Client: What surface of the target does this nanobody cover?

Consultant: The target is bacterial sporulation initiation phosphotransferase F. The binder covers two helices near its C-terminus and the loop and strand between them, where hydrophobic side chains lie among charged ones. Every structure and binding outcome here is computed rather than measured.

Client: Here is the target: MPRGEYIIKNKIRILAVEDEAISALLLNAYLAAQGYECGEAVATGEEAVERAARENPDVVFMDIQLAGKMDGIEAARLIKRNRENTQIVFVTAYSDEETMAGAMKIDPLAYILKPFNIEELKKVIDFMDGRCEN

Here is the starting nanobody, numbered sequentially rather than by an antibody scheme: EVQLQESGGGLVQAGGSLRLSCAASGSLDNALKMGWYRQAPGKQREVVAVIFESGTTGYVDSVKGRFTISRDNAKNTVYLQMNSLKPEDTAVYYCNVRLASGGFYEEWGKGTLVTVSS

This is the structural model for those sequences.
Amino acid sequence: MPRGEYIIKNKIRILAVEDEAISALLLNAYLAAQGYECGEAVATGEEAVERAARENPDVVFMDIQLAGKMDGIEAARLIKRNRENTQIVFVTAYSDEETMAGAMKIDPLAYILKPFNIEELKKVIDFMDGRCEN
Amino acid sequence: EVQLQESGGGLVQAGGSLRLSCAASGSLDNALKMGWYRQAPGKQREVVAVIFESGTTGYVDSVKGRFTISRDNAKNTVYLQMNSLKPEDTAVYYCNVRLASGGFYEEWGKGTLVTVSS
Repeated sequence: MPRGEYIIKNKIRILAVEDEAISALLLNAYLAAQGYECGEAVATGEEAVERAARENPDVVFMDIQLAGKMDGIEAARLIKRNRENTQIVFVTAYSDEETMAGAMKIDPLAYILKPFNIEELKKVIDFMDGRCEN
Repeated sequence: EVQLQESGGGLVQAGGSLRLSCAASGSLDNALKMGWYRQAPGKQREVVAVIFESGTTGYVDSVKGRFTISRDNAKNTVYLQMNSLKPEDTAVYYCNVRLASGGFYEEWGKGTLVTVSS
């Protein structure tokens, strides 16, 4: 790749939380193509809470159904309780009324349904780009 | 800069209906979320209803089955249909939009008062 052609967007810290490996790889590939660095995705809500406390991510991409006992809504609640300014983007297959009632109390940045539309993800990227100023 | 203006508030008897409108001065095509919040006297502002980019809607338990959020992107307007109103619904209602473009985070309306008398 040509040196100096890209602006490194390392001011925004991102955590991906997804227990399905192909979904995690796809999300990471889209973020990397936009210049954002993600670490390895975590597969459980418990790991997500621990990682968020250590790394203080600015944005967490969170599936609601996760491995382990803790779902993504509870994980998001704990993450936001510890650091209110962390933004949650739900990326999930669930849209039922009870799930939505729980999720909206988190005040997520976005709620993206799987299989996700690239245009929805682009709007989240545009938001992140607006916050990534030199 | 997008500005939001609510309308449709007023005094209504319990059991009645109101439709709130939130007109945006610019395009809502970049909205990640649109919503209605309310603040009763002496209380914190609380979420009432949201609609996300996907079209998925959510409601706080106390208004489920009575309130419906909708949007008309051609008119840059968000609506809240409020039916079977109760005195507990008395509050100032605020429109909120989260925009993805231009670095804006959230835009809020000035609010519209809804008073429900018994």

Sort R98K into a predicted bin: stronger binder, weaker binder or no change.

Consultant: Stronger, by a wide margin, so it carries forward. In CDR3, Arg98 forms a salt bridge with the target's Asp107. Lys98 instead packs against the target's Leu109 and Phe127, while framework Val47 and Val60 reach its Met104. The slimmer side chain may let the binder settle closer.

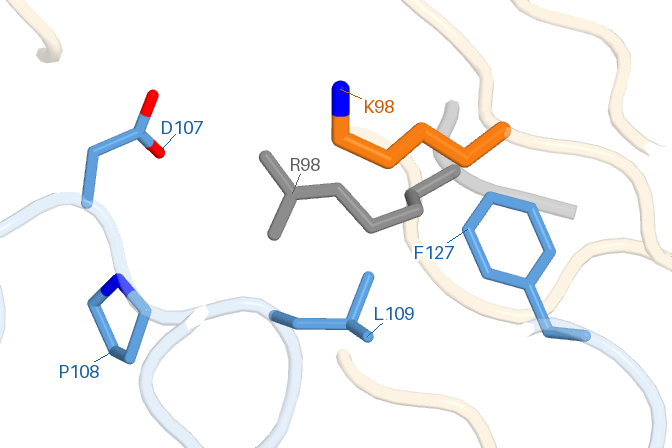
R98K near target Asp107, Leu109 and Phe127, with the old side chain gray, the new orange and target residues blue. The close-ups each come from a single predicted structure, whose polar contacts are dashed; the discussion ignores those that don't recur across predictions.

Client: Is predicted binding gained or reduced with F104L?

Consultant: Neither; it's about unchanged, so Phe104 stays. Both side chains lie against the target's Phe127, and leucine adds its Gly130. This CDR3 contact apparently needs no aromatic ring.

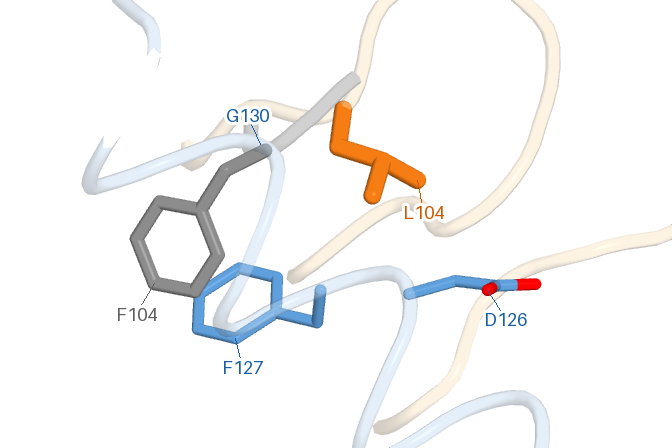
F104L near target Phe127 and Gly130, with the old binder laid onto the new pose.

Client: True or false: relative to the best design so far, K33L is predicted to favor binding.

Consultant: False; it would strongly disfavor it. Lys33 in CDR1 makes a salt bridge with the target's Asp107, hydrogen-bonds to its Pro108 backbone and rests on its Leu109. Leucine can form neither polar bond, which may explain why no reliable complex emerges.

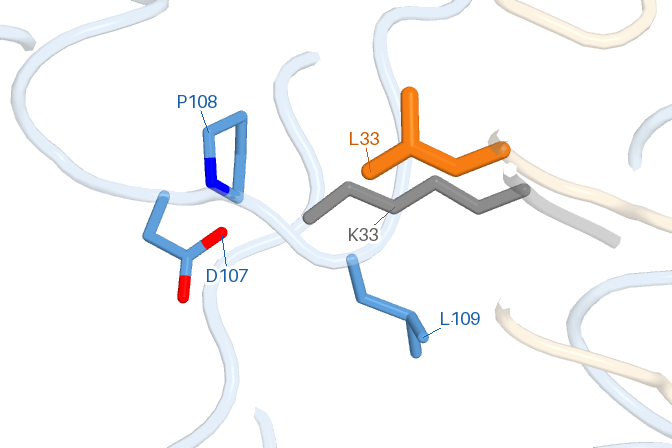
K33L near target Asp107, Pro108 and Leu109.

Client: Which predicted bin takes F52I with Y59Q?

Consultant: Much weaker, with no dependable placement of the binder. In CDR2, Phe52 spans the target's Met104 and Pro108 through Tyr111, whereas Tyr59 only grazes its Ala101 and Met104. Losing the Phe52 ring is the likelier cause, though the pair leaves that open.

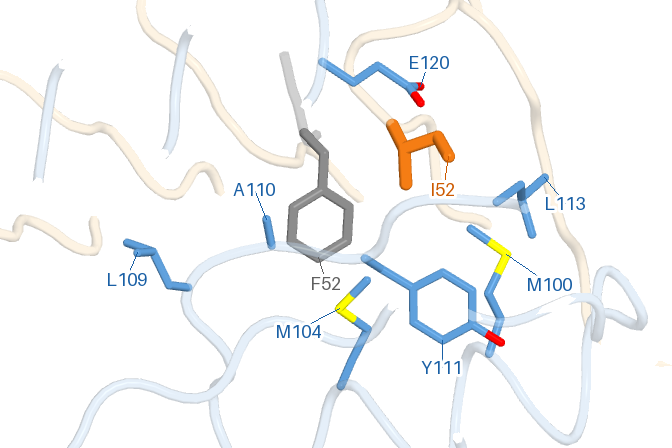
F52I near target Met104, Leu109, Ala110 and Tyr111.

Client: Do F52L and Y105M together gain or reduce predicted binding?

Consultant: They reduce it sharply. Leu52 keeps the target's Met104, Ala110 and Tyr111 but loses Pro108 and Leu109. In CDR3, Met105 packs against target Phe127, Gly130 and Arg131, where Tyr105 only brushes Phe127. Elsewhere, binder Thr56 gains target Met104 as Val47 and Val60 lose it. Neither mutation can be blamed separately.

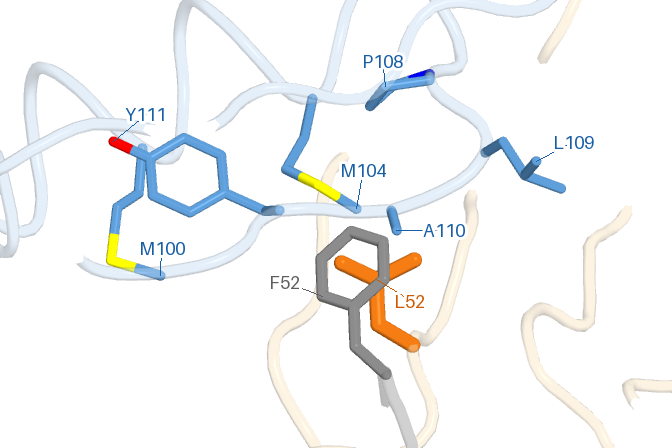
F52L near target Met104 and Pro108 through Tyr111.

Client: True or false: L32W with G58F should favor binding in the model.

Consultant: False; it would heavily disfavor it, and the pose becomes uncertain. Leu32 in CDR1 nestles among the target's Leu109, Lys123, Val124 and Phe127, and Gly58 in CDR2 skims its Met100 and Met104. Either large ring could crowd the interface.

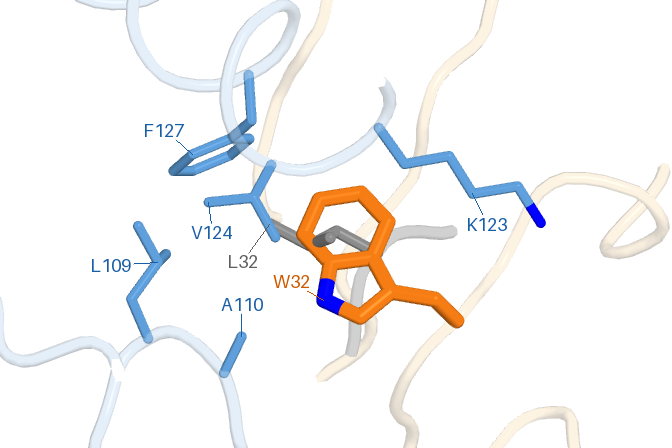
L32W near target Leu109, Lys123, Val124 and Phe127.

Client: How would you sort G58W with G103R?

Consultant: As a far weaker predicted binder, without a trustworthy pose. Gly58 sits by the target's methionines, and CDR3's Gly103 just reaches its Gly130. Bulk at position 58 is again suspect, but the arginine may contribute.

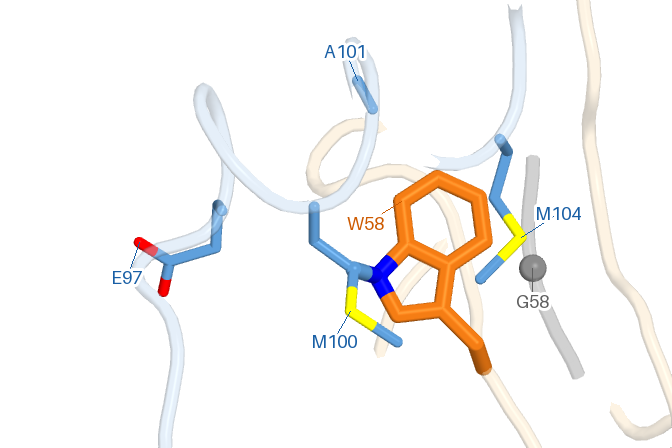
G58W near target Met100, Ala101 and Met104.

Client: Is modelled binding gained or reduced with D29N and T56D?

Consultant: Reduced. CDR1 position 29 holds no lasting contact either way, and CDR2 position 56 loses its light touch on the target's Met100. A carboxylate may suit that greasy neighbor poorly, though these contacts explain little.

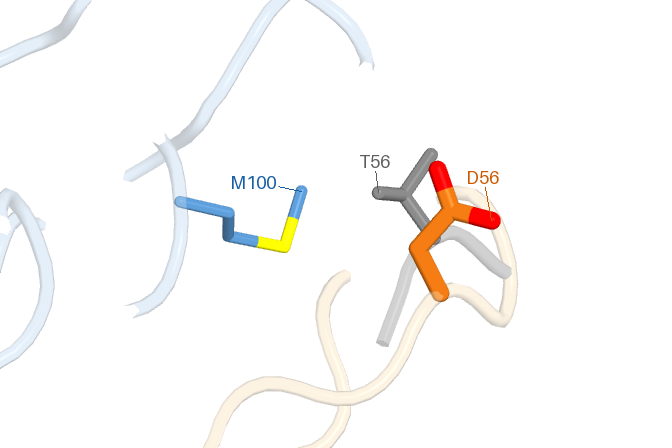
T56D near target Met100.

Client: True or false: E53R is expected to favor binding.

Consultant: False; it would disfavor it. Glu53 in CDR2 forms a salt bridge with the target's Lys123 but sits near its like-charged Glu120. Arginine still packs against Lys123, yet trades that bridge for a probable repulsion.

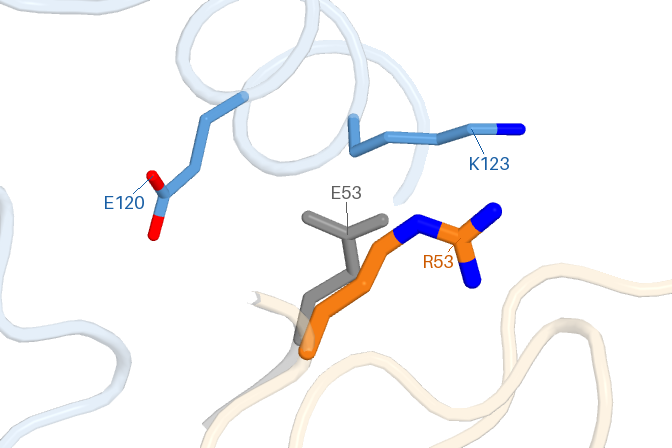
E53R near target Glu120 and Lys123.

Client: Where does the prediction put F52P: stronger, weaker or no change?

Consultant: Far weaker, with no credible binding pose. Proline cannot span the target's Met104 and Pro108 through Tyr111, and may distort CDR2. This lone mutation shows how sensitive the model is at position 52.

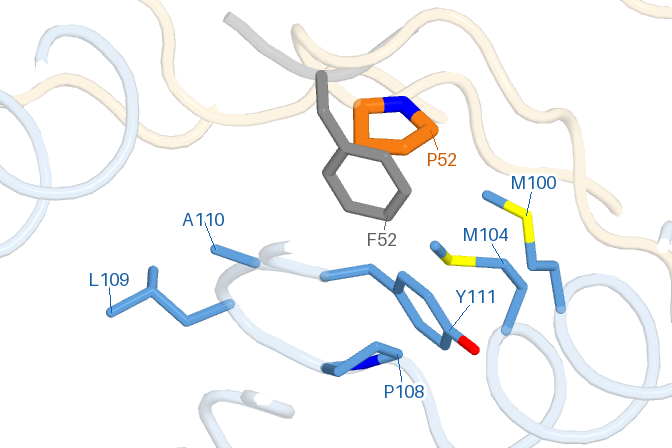
F52P near target Met104 and Pro108 through Tyr111.

Client: Does G103S gain or reduce predicted binding?

Consultant: Neither; it's about level, so Gly103 stays. Serine gives up the faint touch on the target's Gly130, and binder Val60 leaves target Met104. Both contacts seem dispensable.

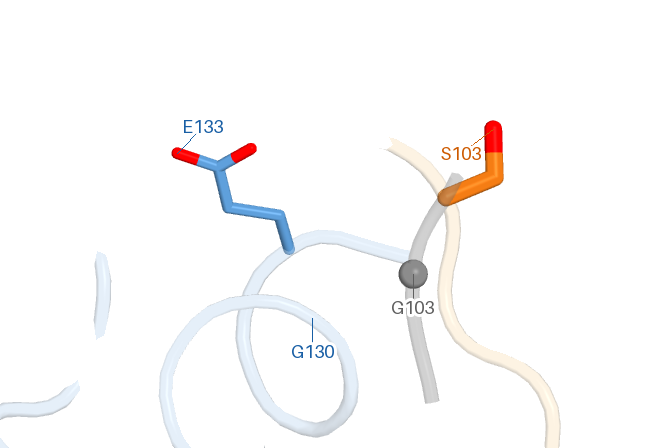
G103S near target Gly130 and Glu133.

Client: True or false: K33G would favor computed binding.

Consultant: False; it would greatly disfavor it. Glycine keeps none of lysine's contacts with the target's Asp107, Pro108 and Leu109. Like leucine, it has no polar side chain to offer that loop.

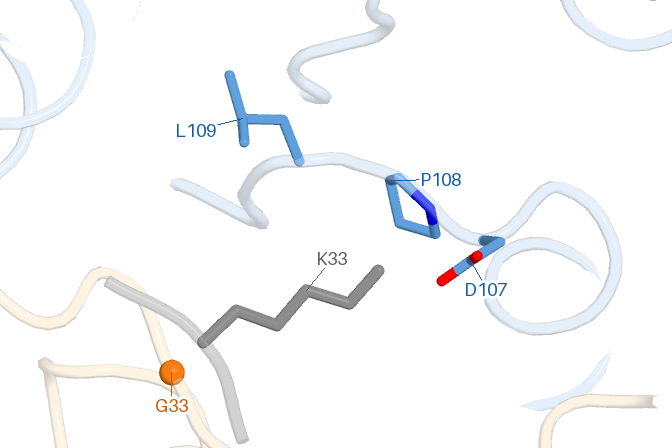
K33G near target Asp107, Pro108 and Leu109.

Client: Which bin is predicted for E53W?

Consultant: Stronger, and it joins R98K in the best design so far. The salt bridge to the target's Lys123 goes, but so does the like charge beside its Glu120. Tryptophan lies across both and Glu119, suggesting that a broad neutral ring suits this mixed patch better than either charge.

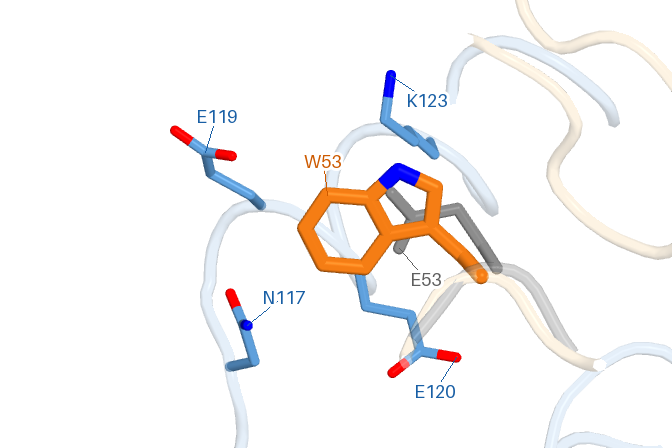
E53W near target Glu119, Glu120 and Lys123.

Client: Is predicted binding gained or reduced by A100V with E106D?

Consultant: Gained, and both CDR3 mutations carry forward. Position 100 shifts from the target's Lys123 to its Phe127, and Asp106 packs against that ring where Glu106 only skims it. Fuller coverage of Phe127 may be the reason, but the credit can't be divided.

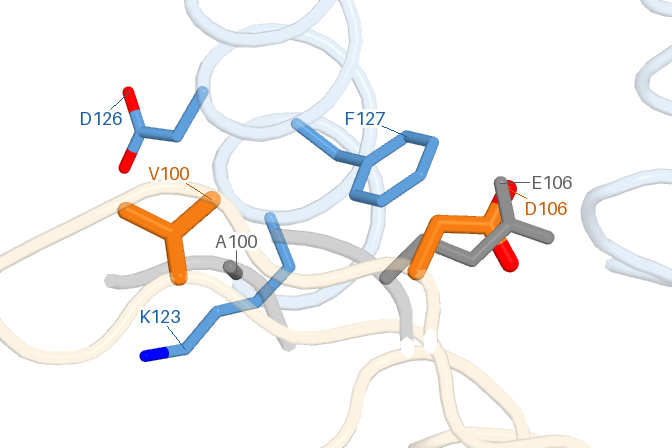
A100V and E106D near target Lys123, Asp126 and Phe127.

Client: True or false: K33Q is predicted to favor binding over the best design so far.

Consultant: False; it would be about unaffected, so Lys33 stays. Glutamine loses the salt bridge to target Asp107 but hydrogen-bonds to the backbone of Pro108 and Leu109, while binder Val47 and Val50 gain target Met104. Set beside leucine and glycine, this suggests that hydrogen bonding matters more than charge here.

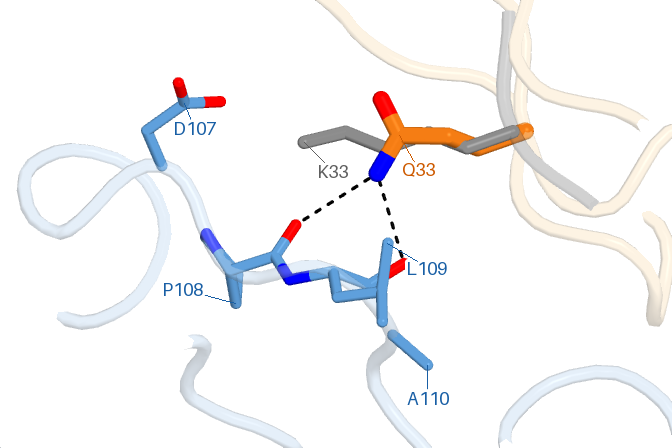
K33Q near target Asp107, Pro108 and Leu109.

Client: Sort G58P with D106R by predicted binding.

Consultant: Weaker. Pro58 packs against the target's Met100 and Met104, but Arg106 leaves its Phe127. Binder Val47 and Val50 gain target Met104, while Val47 loses Asp107 and Val60 loses Met104 and Lys105. Either a stiffer CDR2 or reduced cover on Phe127 could be responsible.

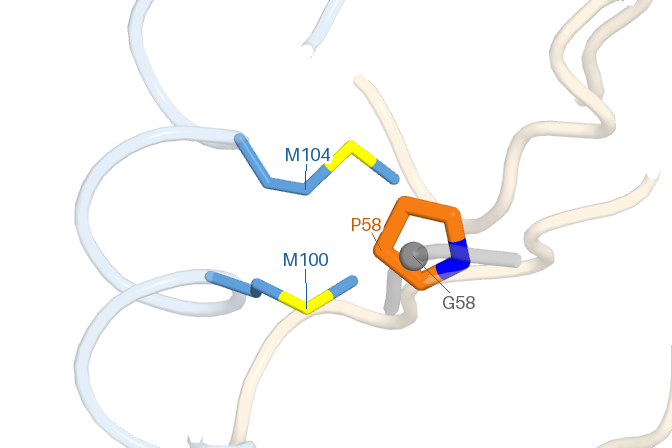
G58P near target Met100 and Met104.

Client: Do W53E and K98A gain or reduce expected binding?

Consultant: They reduce it greatly. Glu53 restores both the salt bridge to target Lys123 and the like charge near Glu120. Ala98 keeps target Phe127 but cannot reach Leu109, and binder Asp106 slips off Phe127. Reversing E53W probably costs something, and shortening Lys98 may add to it.

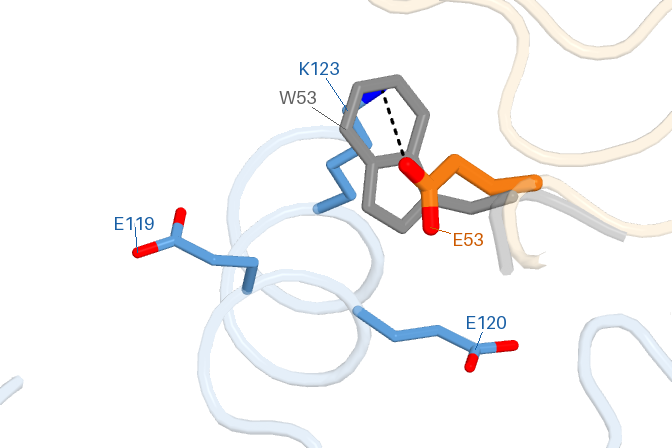
W53E near target Glu119, Glu120 and Lys123.

Client: Which design comes out best overall?

Consultant: The one with R98K, E53W, A100V and E106D. It has a confidently modelled interface and is predicted to bind far better than the start: EVQLQESGGGLVQAGGSLRLSCAASGSLDNALKMGWYRQAPGKQREVVAVIFWSGTTGYVDSVKGRFTISRDNAKNTVYLQMNSLKPEDTAVYYCNVKLVSGGFYDEWGKGTLVTVSS

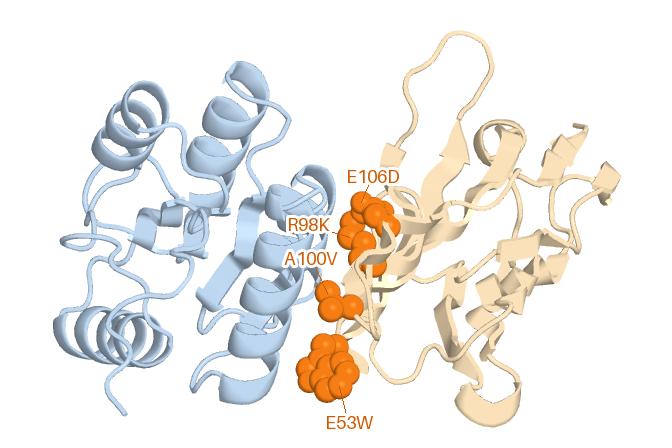
The final complex, target pale blue and binder pale orange, with side chains that differ from the start as orange spheres.

Client: What does this target want from a binder?

Consultant: The predictions favor hydrophobic packing anchored by polar bonds. They favor Phe52 across the target's Met104 and Pro108 through Tyr111, and neutral Trp53 over its Glu119, Glu120 and Lys123. The target's Leu109 and Phe127 take the binder's Leu32 and Lys98, with Val100, Asp106 and phenylalanine or leucine at 104 also covering Phe127. Binder position 33 needs a long hydrogen-bond donor, lysine or glutamine, for the loop at target Asp107, which framework Tyr37 also hydrogen-bonds.

They disfavor leucine or glycine at binder position 33, proline at 52 and either charge at 53. On the less certain evidence of paired mutations, they also argue against aliphatic residues at 52, large rings at 32 or 58, and alanine at 98.